# Fitting a nanobody to a GIY-YIG nuclease

How does a binder grip a surface that mixes exposed backbone, greasy side chains and charges of both signs? Polar groups that give up water need new partners, while nonpolar ones need a matching shape. That is the problem posed by this site, a stretch of strand flanked by helices on a GIY-YIG nuclease family protein from Bacteroidota.

Target sequence: MFFVYVIKSRNFEFLYKGHCQDLEERLKQHNAGQTKSIKSYIPFDLIYHEQFESRPEAIKREKYFKSAAGRRYLKSKLAP

Starting nanobody: QVQLQESGGGLVQAGGSLRLSCAASGRISSLNTIGWFRQAPGKEREFVAAVWWSVNITYYADSVKGRFTISRDNAKNTVFLQMNSLKPEDTAVYYCAGLDSGFSLKYNPKADYWGKGTQVTVSS

Predicted structure:
Amino acid sequence: MFFVYVIKSRNFEFLYKGHCQDLEERLKQHNAGQTKSIKSYIPFDLIYHEQFESRPEAIKREKYFKSAAGRRYLKSKLAP
Amino acid sequence: QVQLQESGGGLVQAGGSLRLSCAASGRISSLNTIGWFRQAPGKEREFVAAVWWSVNITYYADSVKGRFTISRDNAKNTVFLQMNSLKPEDTAVYYCAGLDSGFSLKYNPKADYWGKGTQVTVSS
Repeated sequence: MFFVYVIKSRNFEFLYKGHCQDLEERLKQHNAGQTKSIKSYIPFDLIYHEQFESRPEAIKREKYFKSAAGRRYLKSKLAP
Repeated sequence: QVQLQESGGGLVQAGGSLRLSCAASGRISSLNTIGWFRQAPGKEREFVAAVWWSVNITYYADSVKGRFTISRDNAKNTVFLQMNSLKPEDTAVYYCAGLDSGFSLKYNPKADYWGKGTQVTVSS
């Protein structure tokens, strides 16, 4: 089982999109600073996830959320 | 397709505790998040707490953090809100809410399913 997820910084206007096999562990890793490129935006909340049976499906969905259309979709669903 | 039924509301003195329950029935496999909102007379409905159905990740409104605890019993399809150190300003109708989409109720308060509500009254 694979998850696509979106996390939001509590303190900054910043979203990160990824995929993983364990959401709870991945969120802990991000909040522990183990993802070097985003550690200055800690702490994060999980704001979205989806499940997939295959990694290729999860990667395709992750690429969507990283696209301009995906960013517009996420913005339209999040409360101001 | 999903029915939510709250219970456990009532009258309690300030400093006291109550435990609310929300039983989910119907097509429960479609739920991704479930949680609690509240509405006091003359005020807008506000987020209280939420939990993801599939992972043990929880969220709280700042006004209740440290006093309220959300938990779930997946075997009974039930979510609980343990409310401690209650204050008169916690007086409200408490609604159970559920969301089919993969969004957190904290960040997307347009829930797909709502319970009828249960009254919580905190007297001084």

All structures and outcomes here are predictions from a structural model, plausible but untested by experiment. Every swap is in the binder, and numbering runs sequentially along each chain, without an antibody scheme.

## 1. Tyr59Trp + Tyr107Asp

Relative to the starting design, is this candidate a tighter or a looser binder?

Result: Far looser, by prediction. The binder's Tyr59 in CDR2 hydrogen-bonds to the backbone of target Leu46, while its Tyr107 in CDR3 lies against target Lys8, Asp45 and Ile47 and hydrogen-bonds to Asp45. The candidate cannot be placed reliably, so its contacts are unknown.

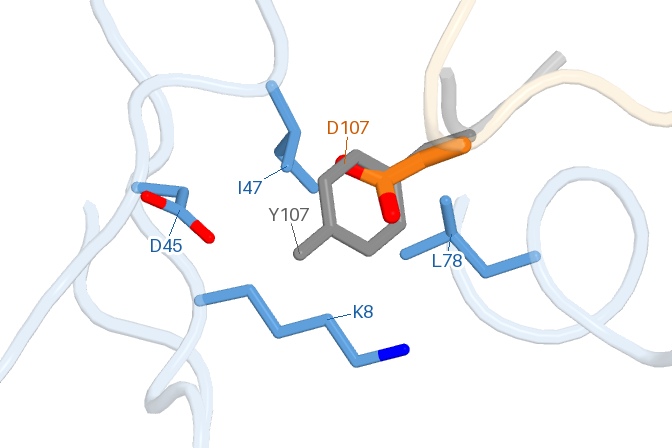
Tyr107Asp beside target Lys8, Asp45 and Ile47, with the old side chain gray, the new one orange and target residues blue. The close-ups each come from a single predicted structure, whose polar contacts are dashed; the discussion ignores those that don't recur across predictions.

## 2. Gly102Ile + Tyr107Ser

Would you keep this pair or drop it?

Result: Drop it; predicted binding suffers. The binder's Gly102 in CDR3 pairs its backbone with that of target His49. Isoleucine might crowd that pairing, and serine lacks the ring of Tyr107, but no dependable pose emerges to support either idea.

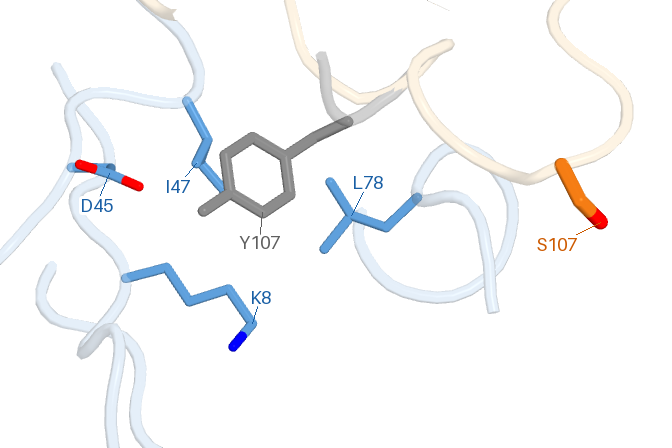
Tyr107Ser laid onto the earlier design's pose, near target Lys8, Asp45 and Ile47.

## 3. Trp52Thr + Ile57Asn

Any binding penalty from these CDR2 swaps?

Result: Yes, a large predicted penalty. The binder's Trp52 covers the target strand from Leu46 to His49, and its Ile57 meets helix residues Glu24 and Leu27 of the target. More polar replacements probably sacrifice nonpolar packing, though the new pose is uncertain.

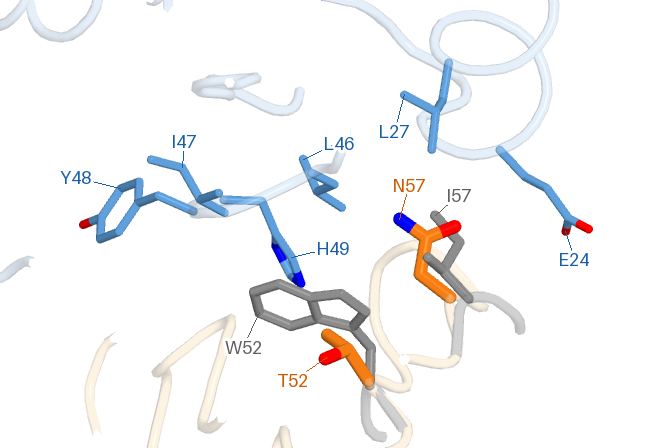
Trp52Thr + Ile57Asn with target Glu24, Leu27 and Leu46 through His49.

## 4. Val55Ile

Does Val55Ile make the starting design a tighter or a looser binder?

Result: Tighter, as modelled, making this the best design so far. In CDR2, valine touches target Leu23, whereas the longer isoleucine also reaches Glu24. The binder's Asn56 gains a backbone hydrogen bond to that glutamate. The extra carbon seems to improve the fit against the helix.

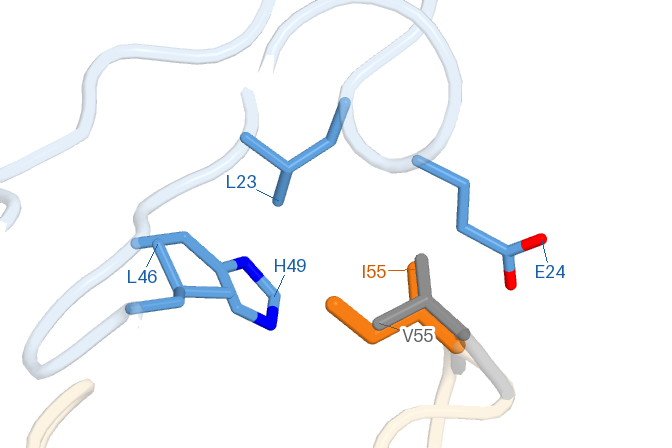
Val55Ile with target Leu23, Glu24, Leu46 and His49.

## 5. Trp52Phe + Lys110Arg

Would you keep or drop these swaps on top of Val55Ile?

Result: Keep them; predicted binding improves, and both carry forward. Phenylalanine covers less of the strand, retaining target Leu46 and His49. Meanwhile, binder Asn32 gains a hydrogen bond to target His49 and binder Ile55 reaches target Phe3, although the Asn56 bond is lost. The smaller ring may let its neighbors settle closer. Binder position 110 has no lasting contact before or after.

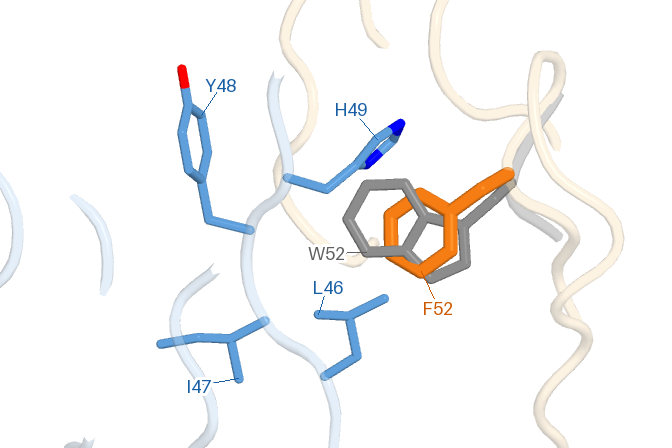
Trp52Phe against target Leu46 through His49.

## 6. Ser54Asn + Gly102Asp

Is there a binding penalty for this candidate?

Result: Yes, a heavy one is predicted. The binder's Ser54 and Gly102 both hydrogen-bond to target His49 beforehand, and afterward no reliable arrangement is found. A charged side chain may be hard to accommodate where the backbones meet.

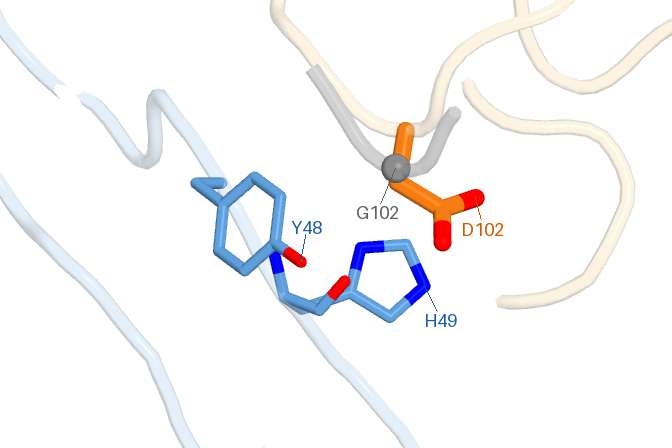
Gly102Asp beside target Tyr48 and His49.

## 7. Ser54Arg + Tyr107Asp

Compared with the best design so far, is this candidate tighter or looser?

Result: Looser, by prediction. Arginine gives up serine's bond to target His49 and only grazes Gln51. Aspartate loses tyrosine's hold on target Lys8, Asp45 and Ile47, merely brushing Leu78. Its negative charge probably suits the neighborhood of Asp45 poorly.

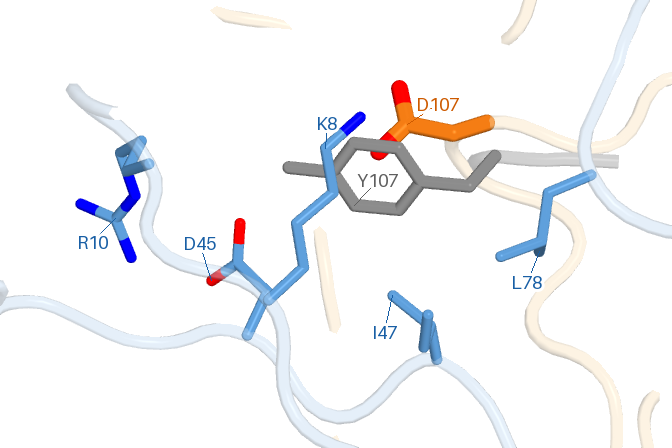
Tyr107Asp among target Lys8, Asp45, Ile47 and Leu78.

## 8. Ser54Lys

Would you keep Ser54Lys or drop it?

Result: Either way; predicted binding hardly shifts, and serine stays. Lysine loses the hydrogen bond to target His49 and just skims Gln51. That bond appears dispensable, which suggests that Tyr107Asp is the costlier swap in candidate 7.

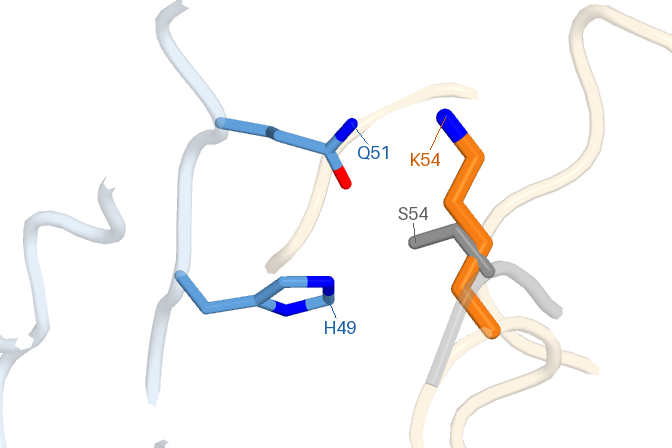
Ser54Lys near target His49 and Gln51.

## 9. Asn56Asp + Phe103Tyr

Any binding penalty from this pair?

Result: Yes, a large computed penalty. The binder's Phe103 in CDR3 nestles among target Tyr48, Tyr73, Leu74 and Lys77. Tyrosine hydrogen-bonds to the backbone of target Lys77 and Leu78 but loses Tyr73 and Leu74, perhaps because its hydroxyl fits the greasy pocket poorly. Binder Asp56 also brings negative charge near target Glu24, and binder Asn32 loses its bond, so either swap could be responsible.

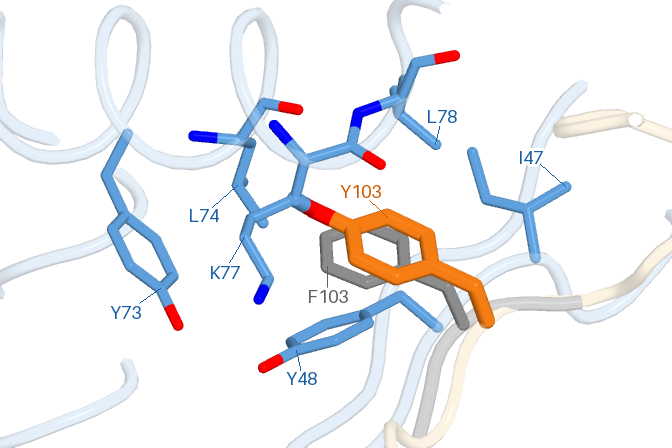
Phe103Tyr with target Tyr48, Tyr73, Leu74, Lys77 and Leu78.

## 10. Ser104Leu + Tyr107Leu

Do these CDR3 leucines give a tighter or a looser binder?

Result: Much looser, as modelled. Binder Leu104 preserves serine's backbone bond and packing with target Ile47. Binder Leu107 touches target Ile47 and Leu78 but loses Lys8 and Asp45, and the binder's Asn32 bond disappears. Nonpolar bulk alone seems a poor substitute for tyrosine, though Leu104 may share the blame.

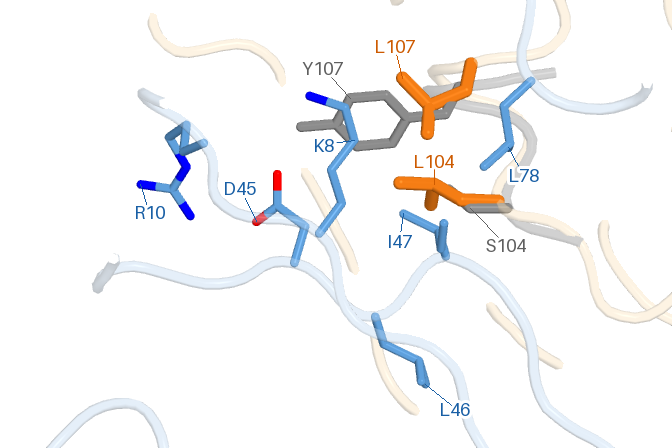
Ser104Leu + Tyr107Leu near target Lys8, Asp45, Ile47 and Leu78.

## 11. Phe52Trp

Would you keep or drop a return to tryptophan?

Result: Drop it; predicted binding weakens. Tryptophan regains target Ile47 and Tyr48, but binder Asn32 loses target His49, and binder Ile55 loses target Phe3 and His49. Because Arg110 remains in the binder, this comparison isolates the advantage of phenylalanine, which plausibly leaves more room for neighboring contacts.

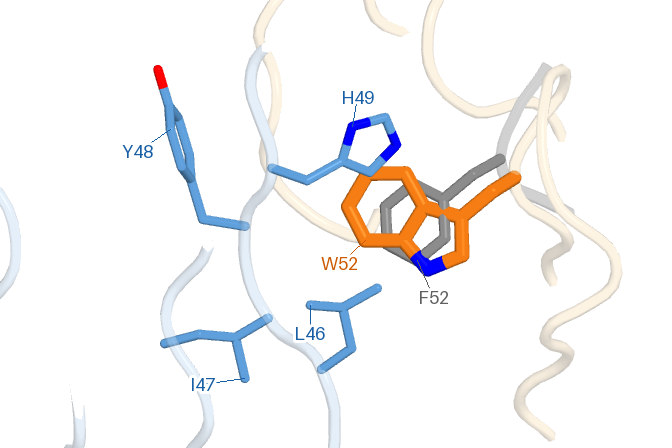
Phe52Trp against target Leu46 through His49.

## 12. Phe52Ser + Tyr107Phe

Does this candidate carry a binding penalty?

Result: Yes, a penalty is expected. Serine exchanges ring packing on target Leu46 and His49 for a hydrogen bond to His49. Binder Phe107 still lies against target Asp45 and Ile47 but loses Lys8 and the hydrogen bond to Asp45. The salt bridge from binder Lys106 to Asp45 also goes. New bonds to the target backbone at Lys77 and Ala79 apparently cannot compensate.

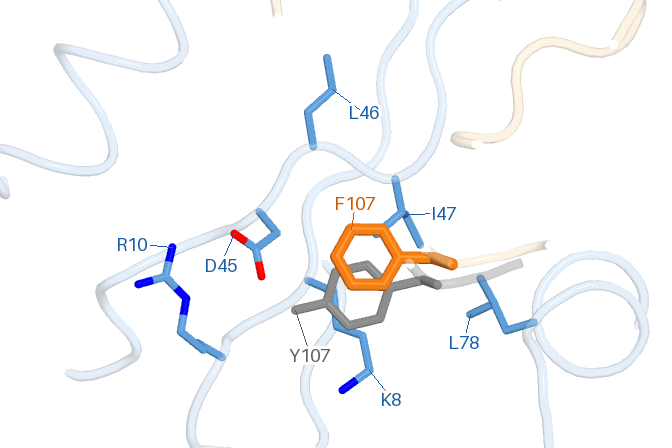
Tyr107Phe beside target Lys8, Asp45 and Ile47.

## 13. Ile57Leu + Gly102Ile

Is this candidate tighter or looser than the best design so far?

Result: Far looser, by prediction. Beforehand, binder Ile57 rests on target Leu23 and Glu24, and binder Gly102 pairs with target His49. The new pose is unresolved, as with the earlier Gly102 swaps, hinting that there is little room for a side chain there.

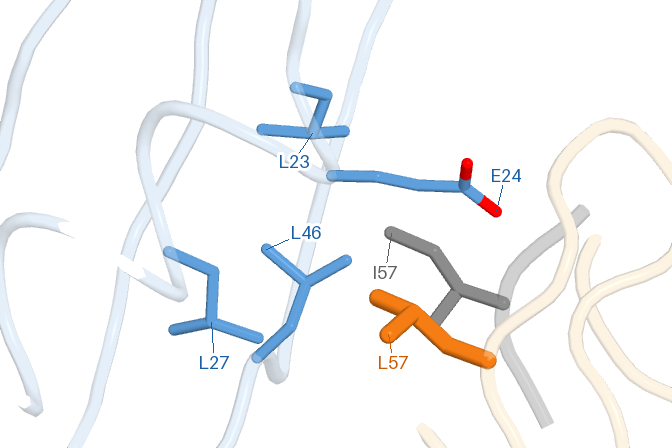
Ile57Leu with target Leu23, Glu24, Leu27 and Leu46.

## 14. Phe52Tyr + Asn56His

Would you keep these swaps or drop them?

Result: Drop them; modelled binding suffers. Tyrosine retains the packing on target Leu46 and His49, while histidine turns a glancing contact with target Glu24 into a backbone hydrogen bond. These contacts do not explain the loss.

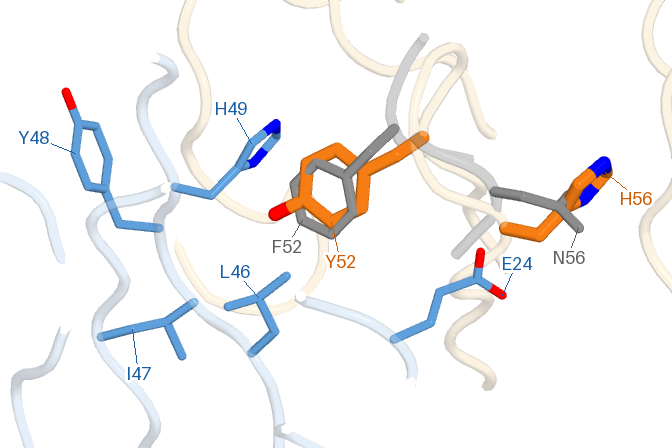
Phe52Tyr + Asn56His near target Glu24, Leu46 and His49.

## 15. Ile28Thr + Leu99Lys

Any binding penalty from these swaps in CDR1 and CDR3?

Result: None; it is a large predicted bonus, and both carry forward. Neither position touches the target consistently, before or after, although binder Asn108 gains a hydrogen bond to the backbone of target Lys77. An effect on loop shape is possible, but direct contacts do not explain the gain, and neither swap can be credited alone.

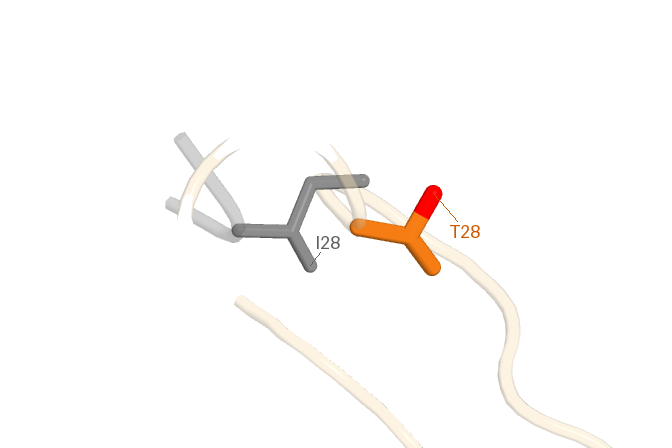
Ile28Thr, with no target residue close enough to draw.

## 16. Asn56Val + Phe103Lys

Against the updated best design so far, is this candidate tighter or looser?

Result: Far looser, as computed. Valine, like asparagine, only brushes target Glu24. Lysine contacts target Tyr48, Lys77 and Leu78 but loses the ring's packing on Tyr73 and Leu74. Despite new hydrogen bonds, including lysine's to the Lys77 backbone, a flexible, charged chain probably fills this pocket poorly.

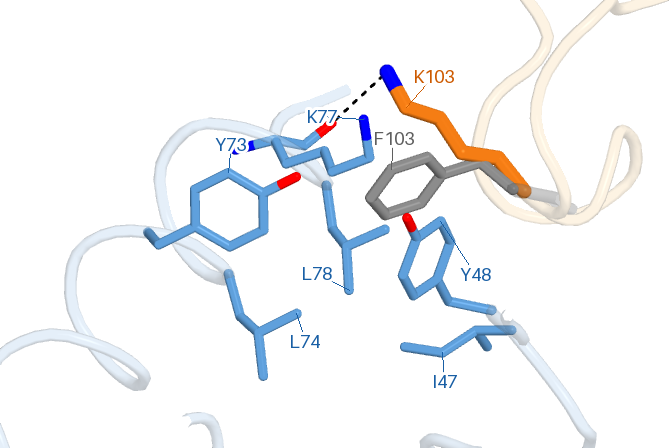
Phe103Lys among target Tyr48, Tyr73, Leu74, Lys77 and Leu78.

## 17. Ser54Lys

Would you keep or drop Ser54Lys in this background?

Result: Either way; predicted binding is about the same, so serine remains. Here serine makes only faint contact with target His49, and lysine finds no stable partner, so little seems at stake.

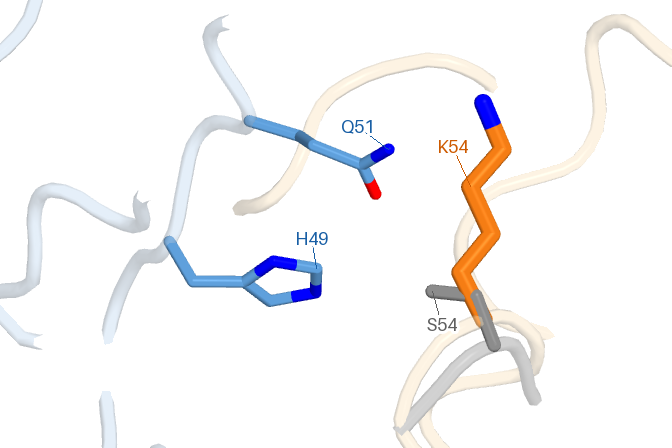
Ser54Lys with target His49 and Gln51.

## What does this target want from a binder?

The best design overall carries Ile28Thr + Trp52Phe + Val55Ile + Leu99Lys + Lys110Arg. It has a confidently modelled interface and is predicted to bind far better than the starting nanobody.

Final sequence: QVQLQESGGGLVQAGGSLRLSCAASGRTSSLNTIGWFRQAPGKEREFVAAVFWSINITYYADSVKGRFTISRDNAKNTVFLQMNSLKPEDTAVYYCAGKDSGFSLKYNPRADYWGKGTQVTVSS

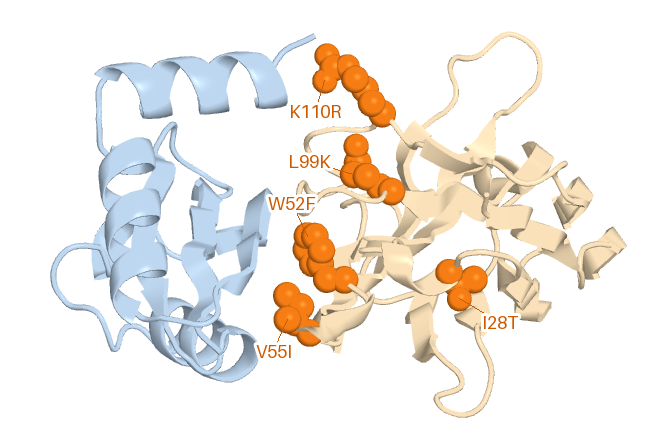
The whole final complex, with the target pale blue, the binder pale orange and side chains that differ from the start as orange spheres.

The predictions favor a CDR3 that pairs backbone to backbone with the target strand, binder Gly102 with target His49 and binder Ser104 with target Ile47. Alongside, they favor the nonpolar ring of binder Phe103 against target Tyr48, Tyr73 and Leu74. Binder Tyr107 supplies both a ring for packing and a hydroxyl suited to target Asp45, which also forms a salt bridge with binder Lys106.

In CDR2, the predictions favor moderate nonpolar bulk: phenylalanine over tryptophan at 52, isoleucine over valine at 55, and Ile57 retained against the target helix. This arrangement accommodates a hydrogen bond from binder Asn32 to target His49. Binder position 54 accepts serine or lysine, and the Thr28 and Lys99 pair is favored without steady target contact.

The predictions argue against adding a side chain at binder position 102, adding polarity at 103, replacing Tyr107, or placing an acid beside target Glu24 or Asp45. These warnings all come from paired swaps, so they are less certain than the isolated preferences at 52 and 55.